# Mutating a minibinder against a DUF4157 domain-containing protein

The target is a DUF4157 domain-containing protein from Acidimicrobiia.

Target sequence: MSLFSSIRTIGSALGIRGSDVLEVGCSLGRTIYFETKRAAQIANVLAKRRELLPETKTRLSLIFPELDVGRIRYRTHCRLPANRFNQGGSVYAMTFGYTIYWRGAFDETNDADFVNFIHEVFHVDQVRRFGGERGFACEYGKGYLAGNGVLPSYIRNPTRYHRNPLEADAYSFEAKFQDERGRVAPELLP

Starting binder sequence: MERFRISWEDFVDDIADKFLEELLKKYPKNLSSEEYAKLSHAVRDLVADVFLDMFGGDDDDDD

Computed backbone of the complex, before any changes:
């Protein structure tokens, strides 16, 4: 069953109108986010939670001046729910609130790792901007429906490789620190 | 020792059931067994798709 067909079936069965579709997206985003967060926490309970180095905090504060970067923690060598259940995708990290779960190693002093980190920290900043994890998860779910079932978001991204606006924004922000081929541009980093 | 012990299907089913319970609380309906099964299938498909979009990295390029 196609995504659009699934949304139409749900709407038809429950008598849901267009404005209620956004609330459905919000609820869907929250349910998936928090159940996946719980799975990630359980799977990685023994992984050490690491603080950022002082230099890393300084660099991130220049990029994200409104974010309390001192709250950021990360874990490495994690088992990610996305990798467990993703057929062939290569997911390097999952971010929940101020905690970043890396599949493998992460070197704060490596510029390529730091640019990937900027992507994840952009999601931390989105959580701040949307008033917390519940707000972020709601916006993510609404964005998914807009990106896959509502033409305006689709038209904004005609190649479809970043259908969700929140992901598209994160990739667009990350790209500010890359060259034309998507490689790290160290001269653009603070 | 941090291994996931549940299947993909069980993980999706658990989320789908919680989400469907929430939907029916907000939008109550008397559904036949056939209508409920169709709704449940649609919810399960939707949950799977959104999970992969939210956490699947750059798999969108394969679609």

All structures and outcomes here are computed predictions, not laboratory measurements.

## Lys38 to Phe

Problem: What happens when Lys38, in the binder's second helix, becomes Phe?

Solution: The variant scores level with the starting design, which remains the parent sequence. Both side chains rest against target Thr9, so the aromatic ring finds no new partner.

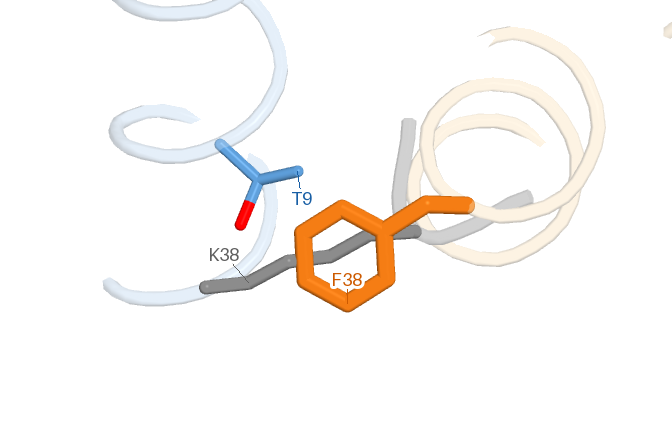
Binder Lys38 to Phe beside target Thr9, with the old side chain gray, the new one orange and the target blue. Here and below, any dashes link polar atoms that lie close in one sampled model; the description keeps to bonds found in a majority of the models.

## Lys26 to Glu

Problem: How does a charge reversal, Lys26 to Glu in the binder's first helix, fare?

Solution: The modelled interaction is essentially unchanged, and Lys26 stays. The mutation removes a salt bridge to target Glu23, while another appears between binder Asp53 and target Arg163, possibly offsetting the loss.

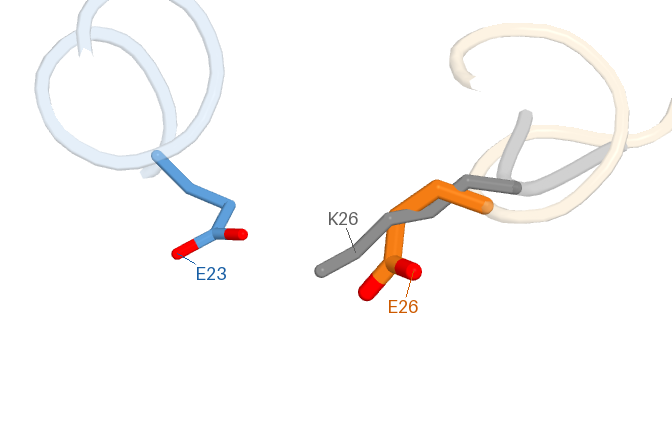
Binder Lys26 to Glu, with target Glu23.

## Asp14 to Thr

Problem: What follows from Asp14 to Thr in the binder's first helix?

Solution: The modelled interaction gets stronger, and this variant becomes the parent sequence. Asp14 has no lasting partner, whereas Thr brushes target Glu35. Removing a negative charge near that acidic residue plausibly eases repulsion. Elsewhere, binder Ile15 gains target Thr31, and binder Asp53 pairs with target Arg163, although that bridge brings no net gain in the previous variant.

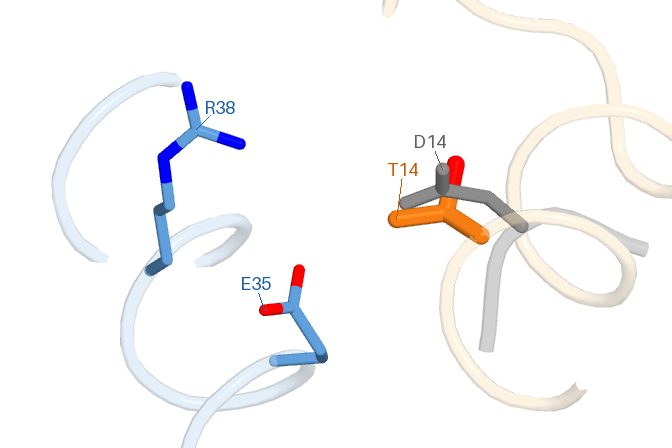
Binder Asp14 to Thr, with target Glu35 and Arg38.

## Phe55 to Tyr and Asp61 to Leu

Problem: How does the binder respond to Phe55 to Tyr in its second helix, with Asp61 to Leu in its tail?

Solution: It scores below the parent sequence, so both mutations are dropped. Tyr55 keeps target Thr36 and Met94 but loses Ala82, and Leu61 only grazes target Asn86. The binder moves, taking its Trp8 and Phe11 off target Phe85. A hydroxyl may suit this largely nonpolar patch poorly, but either mutation could be responsible.

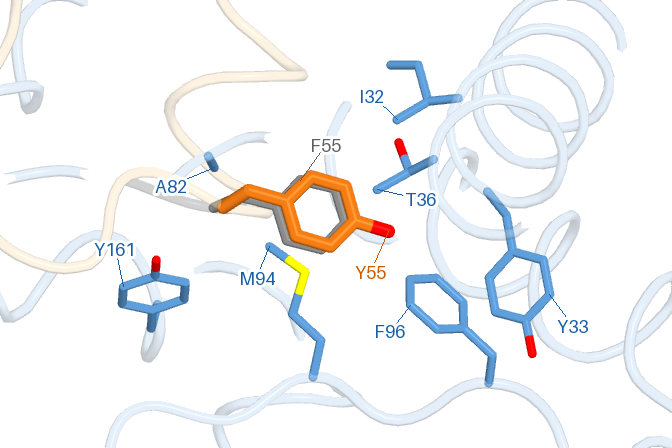
Binder Phe55 to Tyr, with target residues including Thr36, Ala82 and Met94.

## Val43 to Phe and Asp45 to Gln

Problem: What do Val43 to Phe and Asp45 to Gln do in the binder's second helix?

Solution: The modelled interaction gets far weaker, and the variant is discarded. Phe43 meets target Ile10 as Val does. Gln45 keeps a faint contact with target Ser6 but loses one with Met1, and binder Asp53 loses its bridge to target Arg163. These small changes hardly explain so large a drop, though the bulky ring may fit poorly.

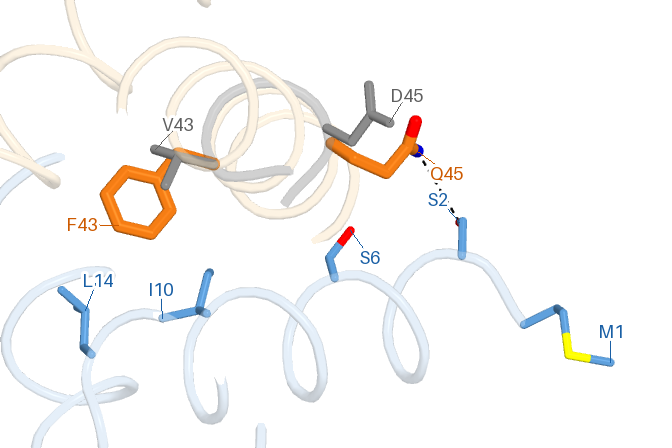
Binder Val43 to Phe and Asp45 to Gln, with target residues including Met1, Ser6 and Ile10.

## Phe19 to Tyr and Val43 to Leu

Problem: What results from one mutation in each binder helix, Phe19 to Tyr and Val43 to Leu?

Solution: By the model, the variant is less likely to bind, and it is set aside. Tyr19 adds a hydrogen bond to the backbone of target Val24 and keeps Ser27 and Leu28, but loses Thr31. Leu43 still meets target Ile10. Enlarging binder Val43 again accompanies a decline, suggesting limited room, although neither variant tests that alone.

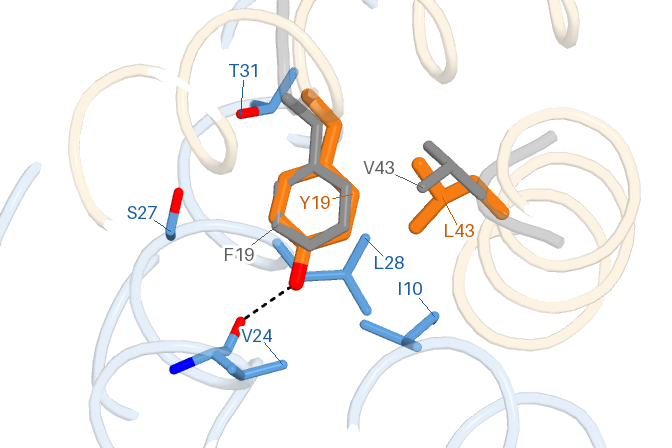
Binder Phe19 to Tyr and Val43 to Leu, with target Ile10, Val24, Ser27, Leu28 and Thr31.

## Leu52 to Phe and Asp61 to Gln

Problem: How does Leu52 to Phe in the binder's second helix fare alongside Asp61 to Gln in its tail?

Solution: The pair scores below the parent sequence and is not kept. Leu52 lightly touches target Phe85 and Asn86, while Phe holds neither. Position 61 remains without a partner. The binder settles differently, its Phe4 leaving target Pro81 and Arg84 and its Phe11 leaving target Phe85, which may account for the decline.

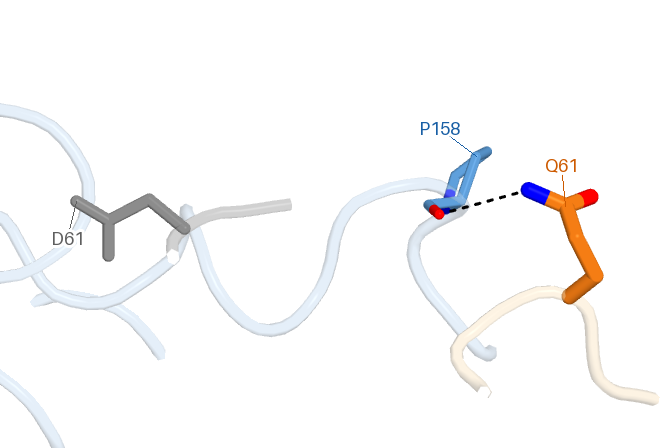
Binder Asp61 to Gln, with target Pro158 and the old binder superimposed on the new pose.

## Tyr27 to Phe and Gly56 to Phe

Problem: What happens with Tyr27 to Phe in the binder's connecting loop and Gly56 to Phe at the end of its second helix?

Solution: The variant scores above the parent sequence and replaces it. Phe27 keeps target Ile16 and Asp20, trading Leu14 for Glu23. Gly56 only skims target Asn86 and Val91, whereas Phe56 lies against target Ala82, Asn83, Asn86 and Gly89. Covering that surface with a ring is a plausible source of the gain, but the two mutations are not tested separately.

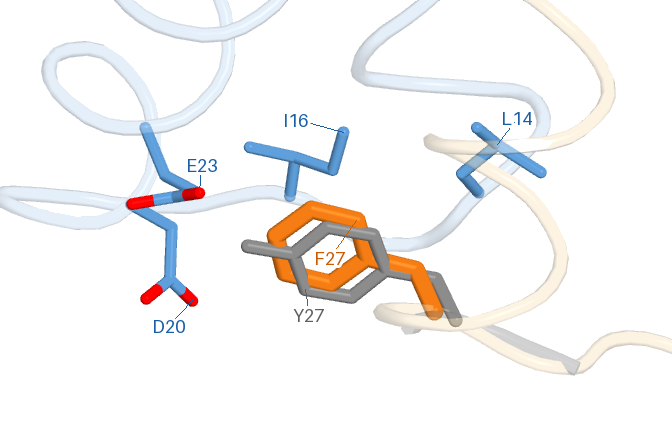
Binder Tyr27 to Phe, with target Leu14, Ile16, Asp20 and Glu23.

## Ala42 to Arg and Phe51 to Val

Problem: What is the effect of Ala42 to Arg with Phe51 to Val, both in the binder's second helix?

Solution: The model finds this variant more likely to bind, and both mutations join the parent sequence. Arg42 contacts target Thr9, as Ala does. Position 51 switches from target Ala82 and Phe85 to Ile32. Binder Met54 also gains target Ile32, and binder Phe55 regains target Thr36. The smaller Val may let its neighbors settle, though its contribution is not isolated.

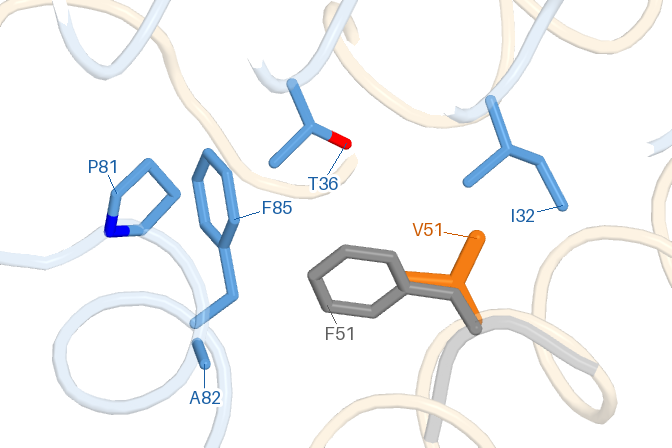
Binder Phe51 to Val, with target residues including Ile32, Ala82 and Phe85.

## Glu9 to Asp and Asp59 to Pro

Problem: What comes of Glu9 to Asp in the binder's first helix and Asp59 to Pro in its tail?

Solution: The modelled interaction holds steady, and neither mutation is adopted. Neither position engages the target consistently before or after, which probably explains the tolerance.

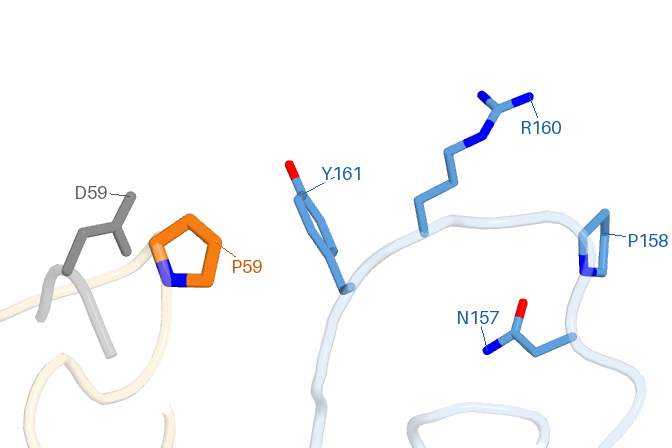
Binder Asp59 to Pro, with target Asn157, Pro158, Arg160 and Tyr161.

## Phe19 to Val and Arg42 to Ala

Problem: How does the binder fare with Phe19 to Val in its first helix and the reversion Arg42 to Ala in its second?

Solution: It scores about the same, so the parent sequence stands. Val19 retains target Ser27 and Thr31 but no longer reaches Val24 or Leu28. Ala42 touches target Ile10 as well as Thr9, and the binder repositions. Losses and gains may cancel, but neither large side chain appears indispensable.

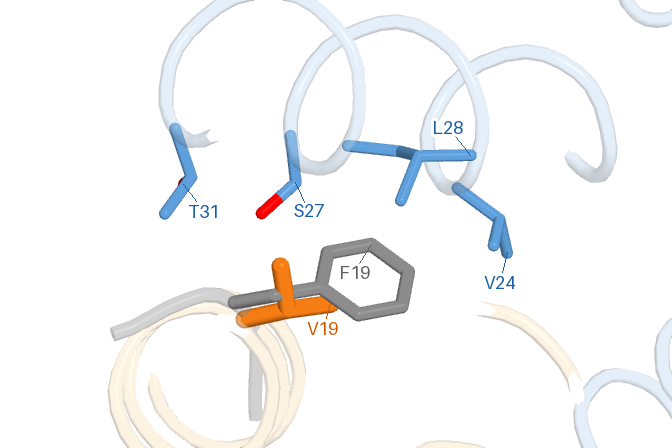
Binder Phe19 to Val, with target Val24, Ser27, Leu28 and Thr31.

## Val47 to Ala and Asp59 to Pro

Problem: What happens when Val47 to Ala, in the binder's second helix, accompanies Asp59 to Pro in its tail?

Solution: The modelled interaction gets weaker, and the pair is dropped. Ala47 loses Val's light contact with target Leu28, while position 59 stays unengaged. The binder shifts, and its Phe4 leaves target Arg84 and Phe85. Because Pro59 is tolerated in an earlier variant, the shortened side chain at 47 is the likelier cause, though this is unproven.

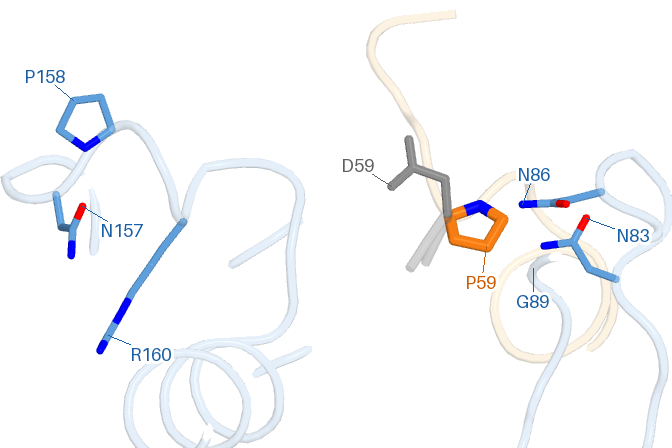
Binder Asp59 to Pro, with target residues including Asn86, Pro158 and Arg160.

## Ile15 to Thr

Problem: What does Ile15 to Thr do in the binder's first helix?

Solution: By the model, the variant is about as likely to bind, and Ile15 stays. Both side chains contact target Thr31, Ile32 and Glu35. Thr branches like Ile, which may be enough on this partly polar surface.

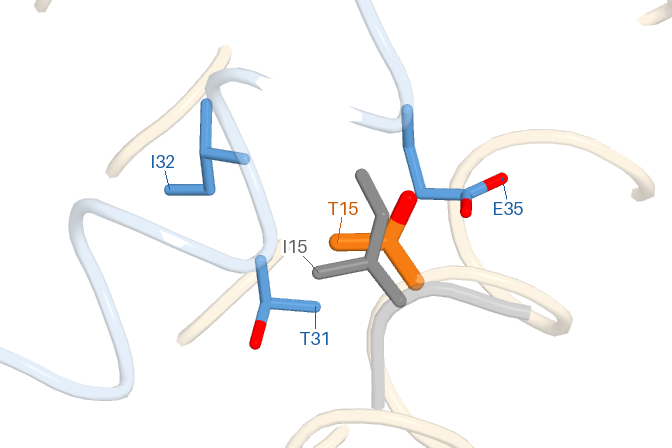
Binder Ile15 to Thr, with target Thr31, Ile32 and Glu35.

## Asp58 to Glu

Problem: How does Asp58 to Glu in the binder's tail compare?

Solution: It scores on a par with the parent sequence and is not retained. Asp has no regular partner, and the longer Glu just reaches target Val91 and Glu167, apparently too lightly to matter.

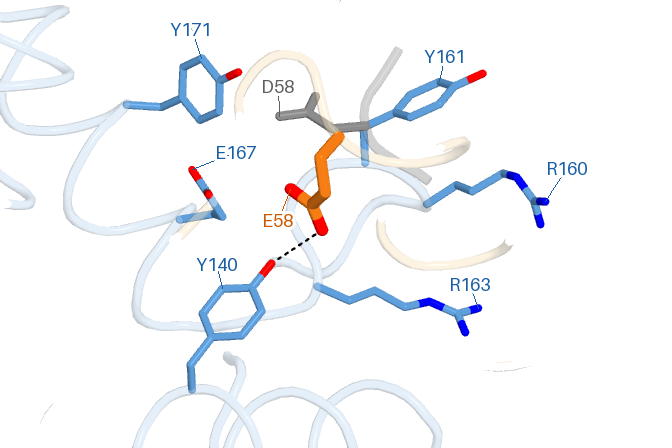
Binder Asp58 to Glu, with target residues including Arg160, Arg163 and Glu167.

## Arg3 to Ser and Leu31 to Phe

Problem: What follows from Arg3 to Ser near the binder's N-terminus and Leu31 to Phe in its connecting loop?

Solution: The modelled interaction hardly changes, leaving the parent sequence in place. Ser3 removes a positive charge near target Arg79. Phe31 leans on target Leu14, where Leu only grazes Ala13. Both changes look helpful, and the contacts do not clearly explain the lack of gain.

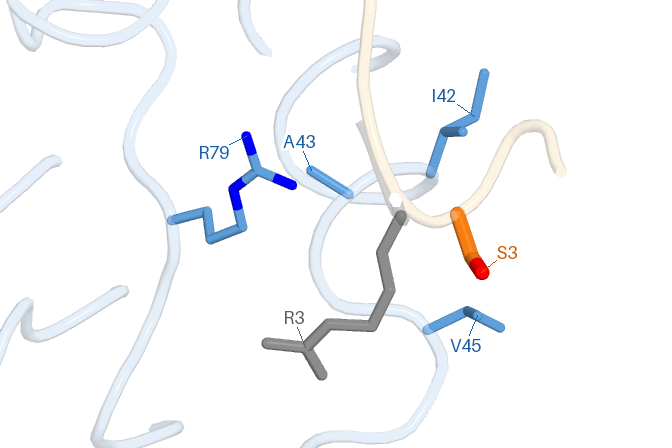
Binder Arg3 to Ser, with target Ile42, Ala43, Val45 and Arg79.

## Asp45 to Ser and Asp53 to Ala

Problem: What results from Asp45 to Ser and Asp53 to Ala in the binder's second helix?

Solution: The variant scores below the parent sequence and is discarded. Asp53 lies against target Tyr144 and hydrogen-bonds to it, whereas Ala scarcely reaches it. Position 45 has no stable contact either way. The missing hydrogen bond is a plausible cause, although binder Phe4 also loses target Arg84 and Phe85.

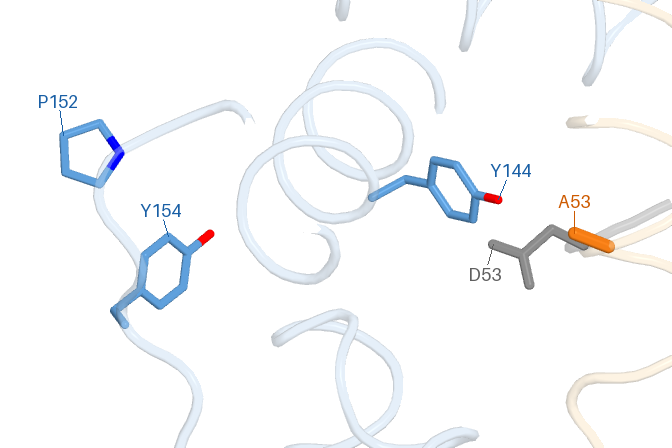
Binder Asp53 to Ala, with target Tyr144, Pro152 and Tyr154.

## Val43 to Ile and Asp53 to Phe

Problem: How do Val43 to Ile and Asp53 to Phe fare in the binder's second helix?

Solution: Binding becomes less likely, by the model, and neither is kept. Ile43 preserves the contact with target Ile10. Phe53 still rests on target Tyr144 but cannot supply Asp's hydrogen bond. That loss, extra bulk at 43, or both would fit the earlier variants.

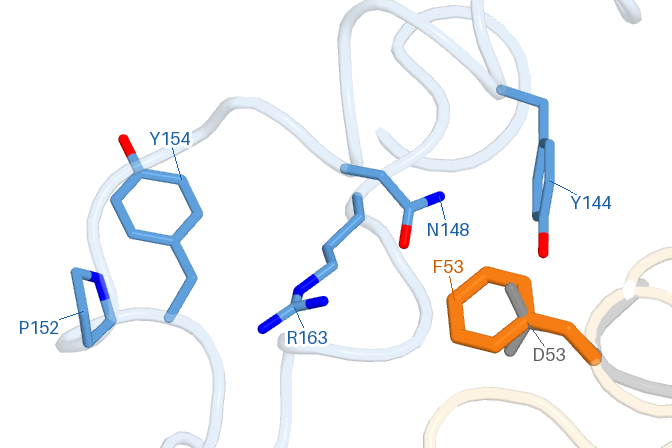
Binder Asp53 to Phe, with target residues including Tyr144 and Arg163.

## The resulting design and what this target wants

The best design carries Asp14 to Thr, Tyr27 to Phe, Ala42 to Arg, Phe51 to Val and Gly56 to Phe. It scores far above the starting design, and its interface is predicted with confidence.

Final binder sequence: MERFRISWEDFVDTIADKFLEELLKKFPKNLSSEEYAKLSHRVRDLVADVVLDMFFGDDDDDD

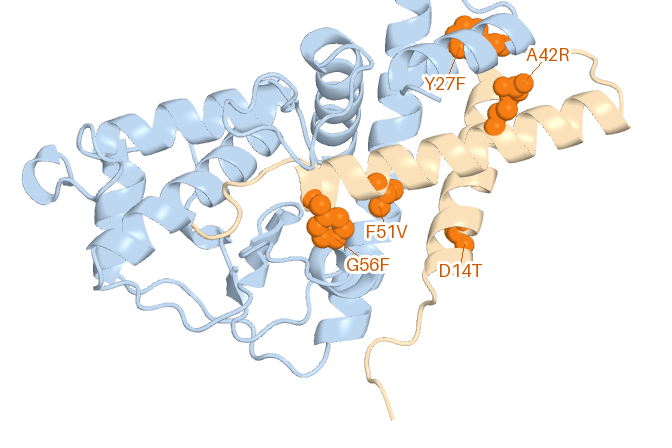
The final complex, with the target pale blue, the binder pale orange and side chains that differ from the start as orange spheres.

The predictions favor a long, mostly nonpolar binding face. Binder Leu39, Val43 and Leu46 cover target Ile10, while binder Val50, Val51 and Met54 gather around target Ile32. The binder's aromatic Phe4, Trp8, Phe11 and Phe56 surround target Phe85, and binder Phe55 reaches target Thr36 and Met94. Polar contacts complete the face: binder Lys18, Glu22 and Lys26 pair with target Glu35, Arg30 and Glu23, respectively, and binder Asp53 hydrogen-bonds to target Tyr144.

On the binder, neutral Thr in place of Asp at 14 is the only gain traced to a single mutation. Phe at 27 and 56 is favored as a pair, as is Arg42 with Val51. Positions 15, 26, 38 and 58 tolerate the substitutions tried.

The predictions lean against enlarging binder Val43, shrinking Val47, placing Phe at 52 or Tyr at 55, and giving up the hydrogen bond of Asp53. These cautions all come from paired mutations, so they remain inferences. Replacing binder Asp45 or Asp61 also accompanies a decline each time, despite their sparse contacts.